The binder covers a patch on a flavin reductase-like domain-containing protein from Woeseia sp., where a loop, a short helix and neighbouring strands come together. The binder is a 65-residue miniprotein built around two helices. All structures and outcomes here come from a prediction model, and none has been measured in an assay.

Target sequence: MSKIIATNSMTDTKLLRKYLGKWATGVAVVTCRDNDGLLYGRTINSFSSVSLDPPLVLWSLSKEANSLSVFLDTKYFAINVLSTSQQSIIRHFSSNNHKQFNNIEYTLSSNNNPILIDNLATFQCKAHDVYSCGDHFIIIGEVTRFATTEQTPLIFFNSSYSEVVT

Starting binder sequence: NRKRSSSDIEEFIRELKILVRVAKKTKMSTSEARKLFRRFFKKEGITDPELIEKIIDELIKLVKE

Predicted starting complex, target first:
């Protein structure tokens, strides 16, 4: 038996967000570089696969995002799927602070985008398409390179960060 | 605060051009595009609402071209 709630107000939006949190996700940081060489990162839980051929992934970007134009204009970006060893990274990329990666360990992709250290998985992407959908853009990336490690996944569930119990 | 150096102005124009291009490409409604531009100007510290709406009227014309 389930509880059914119909949406009809702004208050229902907060409850919808809470209930959307029942869908357990991984956590990722999208990274890119602007035209002036500044590095950007944004923590997301909206990463999803789209297609294997061509190899496509998606994520969504709030129209309220502080770095909106950078992520909309970039030709290349990376999806850094976070491991449990990277939990401190979340706070760094969840603020409005777009400071340099000075205290963040990373390498550079062939397109000079930052790739975080200790990722569970990395997907290097070429920007493919953008769609306007309500209060977000859906951003499609074509995967050009990918990698994985033996790390354990960082999980987002019930508005909290956790890990898989095995 | 005054961050309106020559390079700051160039960055402002560049960002605005990106937003206009994306609003046009994604076929945003007038209402959605106005929200996008208002938030951008507020973030940039532009505070005169009558001037902002006048500028946005012109930006919407570009989006709809």
């Amino acid at each position: 038996m389930s509880k059914i709630i119909a949406t009809n107000s702004m208050t229902d939006t907060k409850l919808l967000r809470k209930y959307l949190g029942k869908w357990a996700t991984g956590v990722a940081v999208v990274t890119c570089r602007d035209n002036d060489g500044l590095l950007y990162g944004r923590t997301i839980n909206s990463f999803s696969s789209v297609s294997l051929d061509p190899p496509l992934v998606l994520w969504s970007l709030s129209k309220e995002a502080n770095s909106l134009s950078v992520f909309l204009d970039t030709k290349y970006f990376a999806i850094n799927v976070l491991s449990t060893s990277q939990q401190s990274i979340i706070r760094h990329f969840s603020s409005n602070n777009h400071k340099q990666f000075n205290n963040i360990e990373y390498t550079l992709s062939s397109n000079n985008n930052p790739i975080l250290i200790d990722n569970l998985a990395t997907f290097q992407c070429k920007a493919h398409d953008v769609y306007s959908c309500g209060d977000h853009f859906i951003i499609i990336g074509e995967v050009t390179r990918f990698a994985t490690t033996e790390q354990t996944p960082l999980i987002f569930f019930n508005s909290s960060y956790s890990e898989v119990v095995t | 605060n005054r961050k309106r150096s020559s390079s700051d102005i160039e960055e402002f124009i560049r960002e605005l051009k990106i937003l206009v291009r994306v609003a046009k490409k994604t076929k945003m409604s007038t209402s959605e595009a106005r929200k996008l531009f208002r938030r951008f100007f507020k973030k940039e510290g532009i505070t005169d609402p009558e001037l902002i709406e006048k500028i946005i009227d012109e930006l919407i014309k570009l989006v709809k071209e």

The target's loop runs from Lys63 to Asn66, its helix carries Leu68, Ser69, Leu72 and Asp73, and its strands supply Asp129 to Ser132 and Phe137. The binder's first helix lies across the target's helix and reaches the strands, while its second faces the loop. Each variant is built on and compared with the template, the best design so far. Substitutions are always in the binder.

With tyrosine in place of Thr26 and aspartate in place of Glu32, the first variant is far less likely to bind, by the model. Thr26, on the first helix, rests against the target's Val130, Tyr131 and Ser132, whereas tyrosine lies on Asp129 and Val130. Asp32 gains a hydrogen bond to the target's Ser132, but the pose shifts, and binder residues lose their packing on Ser69, Leu68 and Phe137. The ring may be too bulky for the site.

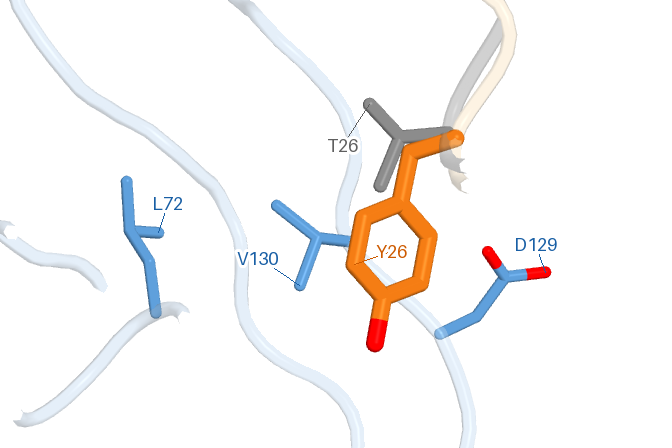
Tyrosine (orange) in place of Thr26 (gray, from the old binder laid onto the new pose), with the target's Leu72, Asp129 and Val130 in blue. These views use one predicted model apiece and draw its polar contacts as dashes; the discussion ignores those that don't recur across predictions.

Glutamine in place of Glu15, together with tryptophan in place of Leu36, is expected to give a much weaker binder. In the template, Glu15 touches the target's Ser69, and Leu36, on the second helix, leans on the target's Lys63. The model cannot place this variant with confidence, so crowding by the large indole is only a guess.

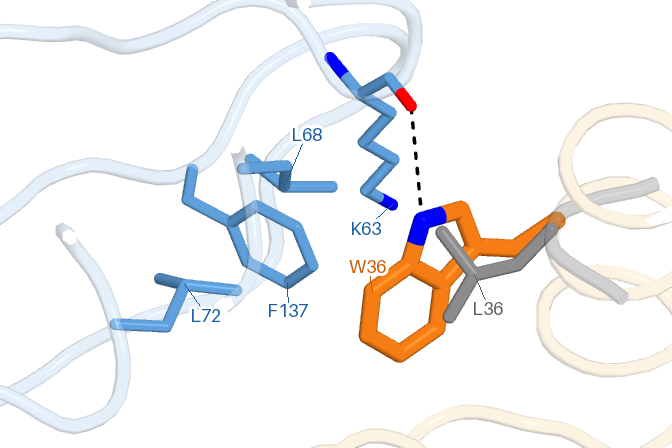
Tryptophan in place of Leu36, with the target's Lys63, Leu68, Leu72 and Phe137.

Lysine in place of Glu15 and leucine in place of Phe40 make a variant that is more likely to bind, by the model. Lys15 lies against the target's Ser69 as the glutamate did, and neither residue at position 40 holds a steady contact with the target. The binder's Lys43 gains a hydrogen bond to the backbone of the target's Ala65. Positive charge may suit a surface bearing Asp73, or Leu40 may settle the helices differently. Both substitutions enter the template.

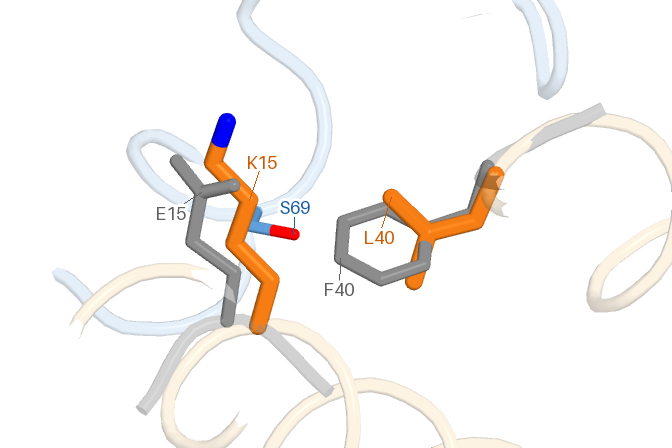
Lysine in place of Glu15 and leucine in place of Phe40, with the target's Ser69.

Glycine in place of Ile13 and glutamine in place of Lys43 leave predicted binding about the same. Position 13 has no lasting contact with the target either way. Gln43, on the second helix, keeps the lysine's hydrogen bonds to the target's Glu64 backbone and Asn66, but gives up the Ala65 bond and the packing on Asn66. A neutral amide seems sufficient here. The template is unchanged.

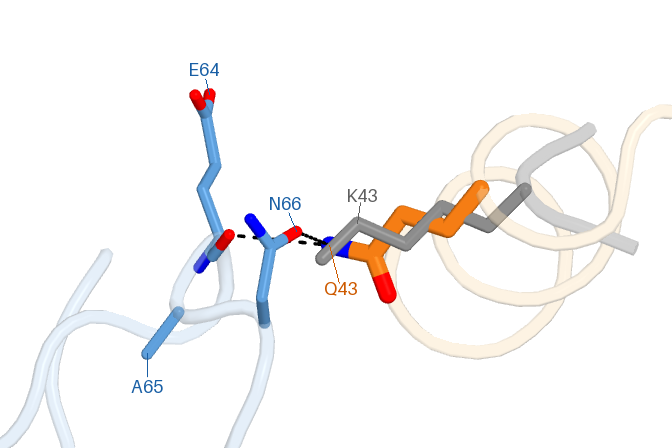
Glutamine in place of Lys43, with the target's Glu64, Ala65 and Asn66.

A much weaker binder is expected from arginine in place of Ile18 and phenylalanine in place of Leu36. The template's Ile18 sits against the target's Ser69 and Asp73, and Leu36 against Lys63. No reliable pose emerges for the variant. Arginine could in principle pair with Asp73, but both new side chains are larger, and either might keep the helices from seating.

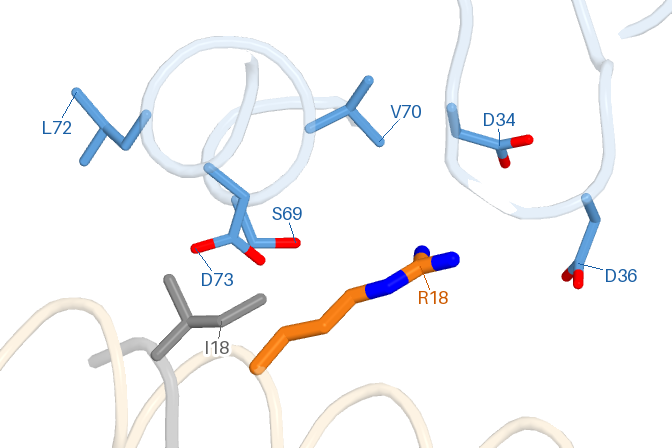
Arginine in place of Ile18, with the target's Asp34, Asp36, Ser69, Leu72 and Asp73.

The variant with leucine in place of Lys15 and alanine in place of Arg39 is far less likely to bind, by the model. Lys15 had met the target's Ser69, while Arg39, on the second helix, lay along the target's Glu64 and hydrogen-bonded to its backbone. The new pose is too uncertain to read, though losing polar side chains from both helices at once could account for the result.

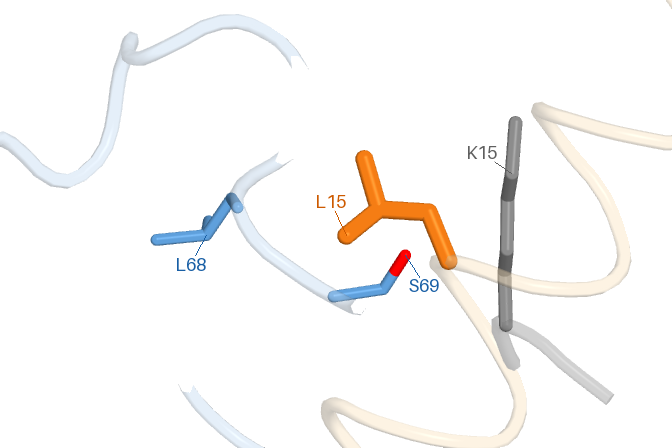
Leucine in place of Lys15, with the target's Leu68 and Ser69.

Arginine in place of Lys25 and leucine in place of Thr26 give what is expected to be a weaker binder. Arg25 preserves the salt bridge to the target's Asp129. Leu26 keeps Val130 and reaches Phe137, but leaves Tyr131 and Ser132. The binder's Met28 also comes off the target's Lys63, and Lys43 loses its bond to the Glu64 backbone. As with tyrosine, a larger residue at position 26 seems to fit the strands less well than threonine.

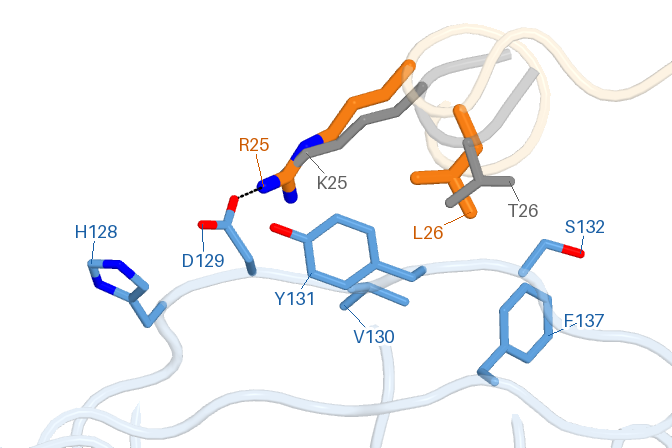
Leucine in place of Thr26 and arginine in place of Lys25, with the target's His128 to Ser132 and Phe137.

With glutamine in place of Arg21 and lysine in place of Arg39, the design is less likely to bind, by the model. Arg21, on the first helix, forms a salt bridge with the target's Asp73, and the shorter, neutral glutamine finds no steady partner. Lys39 stays against the target's Glu64, trading a backbone hydrogen bond for a salt bridge, while Met28 slips off the target's Lys63. The new ion pair apparently does not make up for these losses.

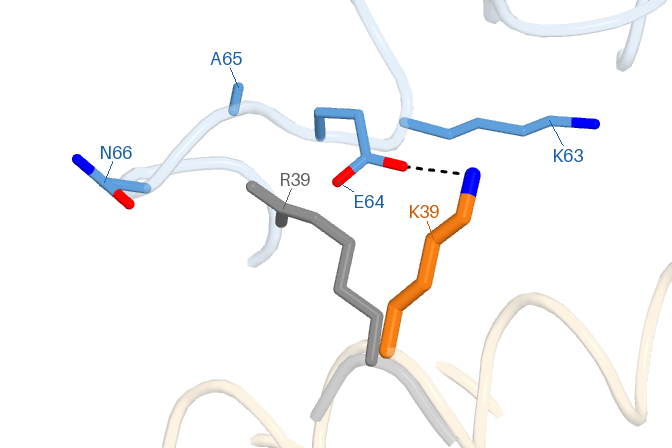
Lysine in place of Arg39, with the target's Lys63, Glu64, Ala65 and Asn66.

Glutamate in place of Leu19 and glutamine in place of Lys25 are expected to weaken the binder greatly. Leu19 only grazes the target's Leu68, Ser69 and Leu72 in this template, and glutamate still brushes the first two. Gln25 loses the salt bridge to the target's Asp129. These changes look small for so large an effect, but a carboxylate beside leucines may pay a heavy price for shedding water.

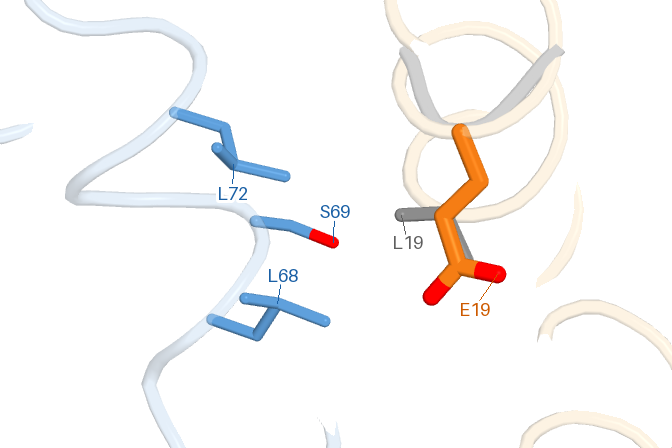
Glutamate in place of Leu19, with the target's Leu68, Ser69 and Leu72.

Alanine in place of both Lys15 and Met28 makes binding much less likely, by the model. Met28, in the loop between the binder's helices, spreads over the target's Lys63, Ser132 and Phe137, and alanine loses all of these contacts. Ala15 hardly reaches the target's Ser69, and Lys43 loses its bond to the Glu64 backbone. Both truncations probably leave gaps in the interface.

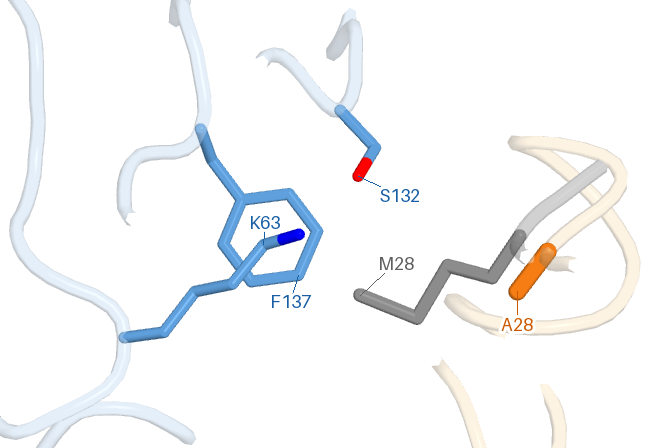
Alanine in place of Met28, with the target's Lys63, Ser132 and Phe137.

Threonine in place of Arg39, with glutamine in place of Lys43, is expected to make a stronger binder. Thr39 still rests on the target's Glu64, without arginine's backbone hydrogen bond. Gln43 again bonds to the Glu64 backbone and Asn66. Nothing gained in the contacts explains the result, though shorter side chains may cost less to hold still, or sit more easily near the target's positive Lys63. Gln43 made little difference alongside Gly13, which points to Thr39 without isolating it. Both substitutions are carried forward.

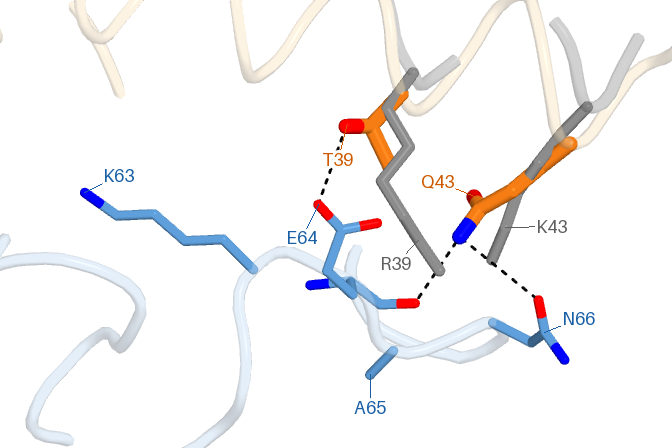
Glutamine in place of Lys43 and threonine in place of Arg39, with the target's Lys63 to Asn66.

Leucine in place of Arg4 and valine in place of Ile18 yield a variant about as likely to bind as the template, by the model. Position 4, near the binder's N-terminus, makes no steady target contact. Val18 keeps the packing on the target's Ser69 and Asp73 and adds Leu72, so a smaller branched side chain appears to serve. Neither substitution is kept.

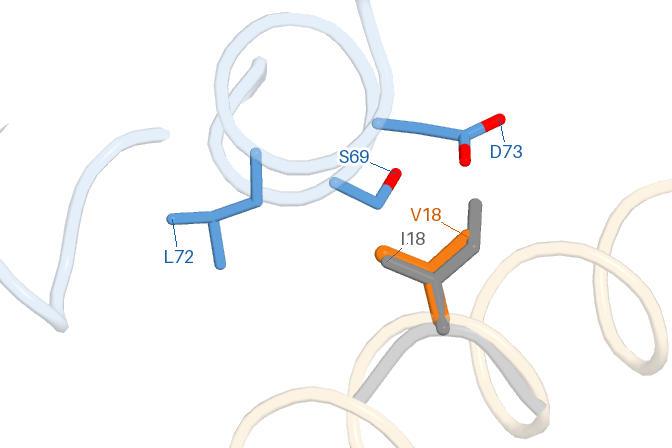
Valine in place of Ile18, with the target's Ser69, Leu72 and Asp73.

Glutamine in place of Arg14 and methionine in place of Lys25 are expected to make the binder neither stronger nor weaker. Position 14 is not engaged with the target before or after. Lys25 only skims the target's Asp129 in this template, so there is no salt bridge to lose, and methionine settles on Val130 instead. The template stands.

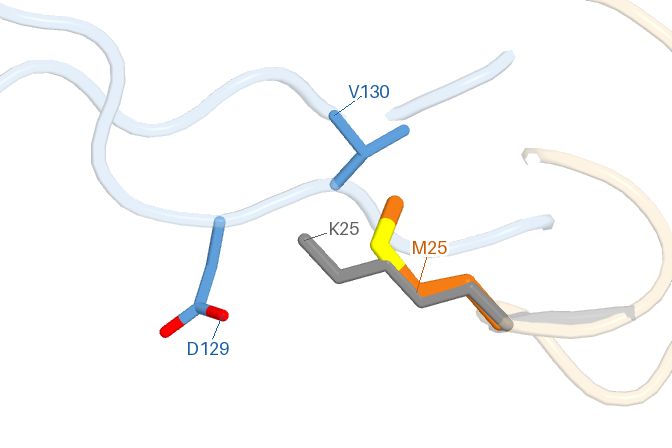
Methionine in place of Lys25, with the target's Asp129 and Val130.

With lysine in place of Leu19 and glutamate in place of Arg21, a far weaker binder is expected. Position 19 exchanges hydrophobic packing on the target's Leu68 for a hydrogen bond to Ser69. Position 21 loses its salt bridge and now carries the same charge as the target's Asp73, which presumably repels it. Either change could be responsible.

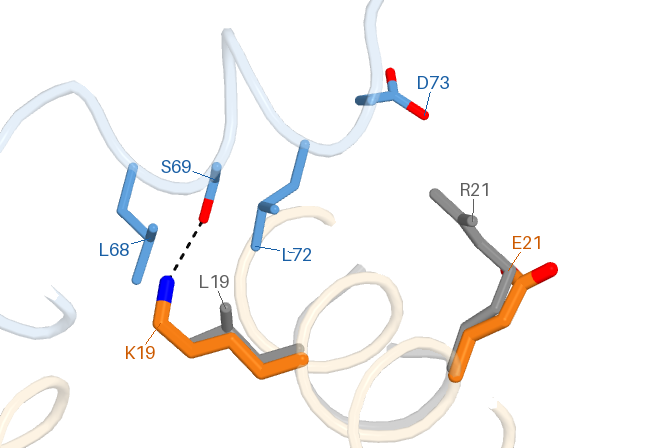
Lysine in place of Leu19 and glutamate in place of Arg21, with the target's Leu68, Ser69, Leu72 and Asp73.

Aspartate in place of Glu32 and glutamine in place of Leu36 leave the design much less likely to bind, by the model. Asp32 loses the glutamate's faint contact with the target's Ser132. Leu36 lies on the target's Lys63 and Phe137, while glutamine stays on Lys63, bonding to its backbone, but leaves the aromatic ring. Leu19 and Met28 also lose their hold on the target's Leu68 and Lys63, respectively. One hydrogen bond seems a poor exchange for this nonpolar packing.

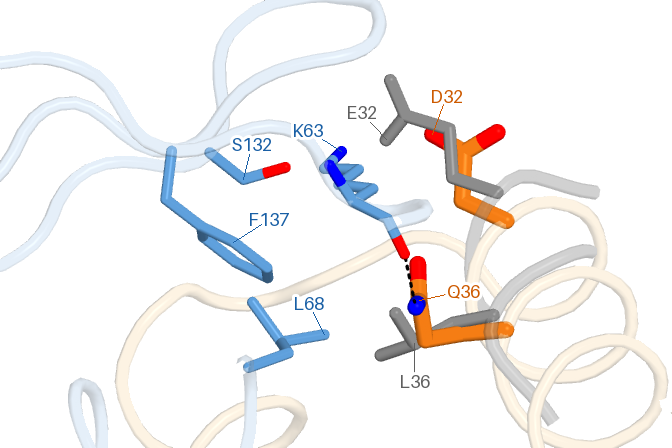
Glutamine in place of Leu36 and aspartate in place of Glu32, with the target's Lys63, Leu68, Ser132 and Phe137.

Tryptophan in place of Leu19 and serine in place of Met28 are expected to produce a much weaker binder. Trp19 leaves the target's Leu68 and scarcely meets Ser69. Ser28 loses Lys63 and only brushes Ser132 and Phe137. The pose moves, taking Lys15 and Ile18 off the target's Ser69 and Val22 off Phe137. New contacts with the target's Leu72, Asp73 and Phe137 do not compensate. Added bulk at one site and a gap at the other may unseat the first helix.

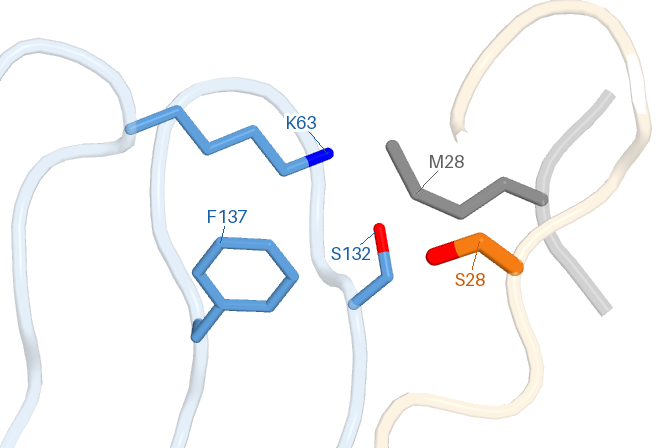
Serine in place of Met28, with the target's Lys63, Ser132 and Phe137.

Valine in place of Ile18 and threonine in place of Ser29 make the design no more or less likely to bind, by the model. Val18 covers the target's Ser69 and Asp73 as isoleucine does, and position 29, in the connecting loop, forms no regular target contact with either residue. The template is retained.

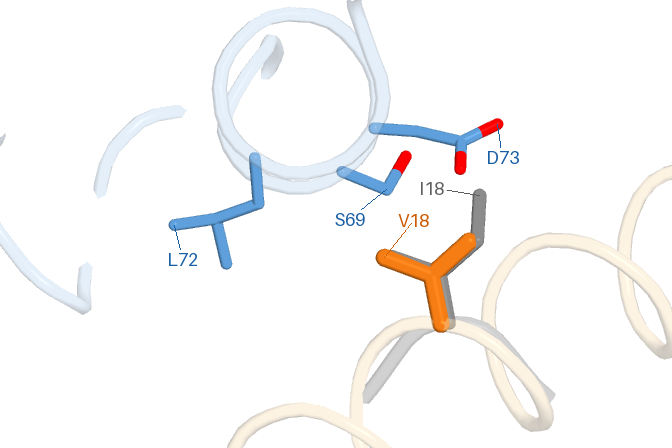
Valine in place of Ile18, with the target's Ser69, Leu72 and Asp73.

The best design overall carries Lys15, Thr39, Leu40 and Gln43. It is expected to be a stronger binder than the starting design, and its interface is predicted with confidence.

Final binder sequence: NRKRSSSDIEEFIRKLKILVRVAKKTKMSTSEARKLFRTLFKQEGITDPELIEKIIDELIKLVKE

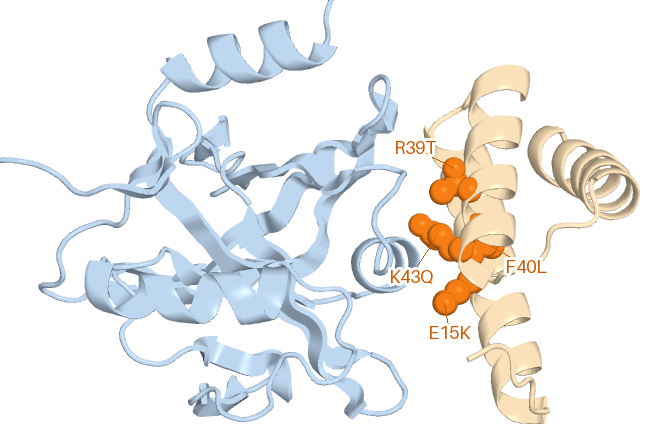
The final complex, with the target in pale blue, the binder in pale orange and the side chains that differ from the start as orange spheres.

Because substitutions came in pairs, each preference is an inference. The predictions favor a nonpolar centre made of the binder's Leu19 on the target's Leu68, Val22 (never varied) on Leu72 and Phe137, and Met28 and Leu36 on Lys63 and Phe137. Isoleucine or valine suits position 18, over the target's Ser69 and Asp73, and a compact threonine suits position 26, against Val130 and Tyr131.

Around that centre, they favor the binder's Lys15 beside the target's Ser69 and Arg21 paired with Asp73. Along the target's loop, they favor Thr39 on Glu64 and a hydrogen-bond donor such as Gln43 for the Glu64 backbone and Asn66. Binder positions 4, 13, 14 and 29 appear tolerant, and position 25 accepts methionine. The model argues against charge or a large ring at 19, a short side chain at 28, loss of the positive charge at 21, bulkier residues at 18 and 26, and aromatic or polar replacements for Leu36.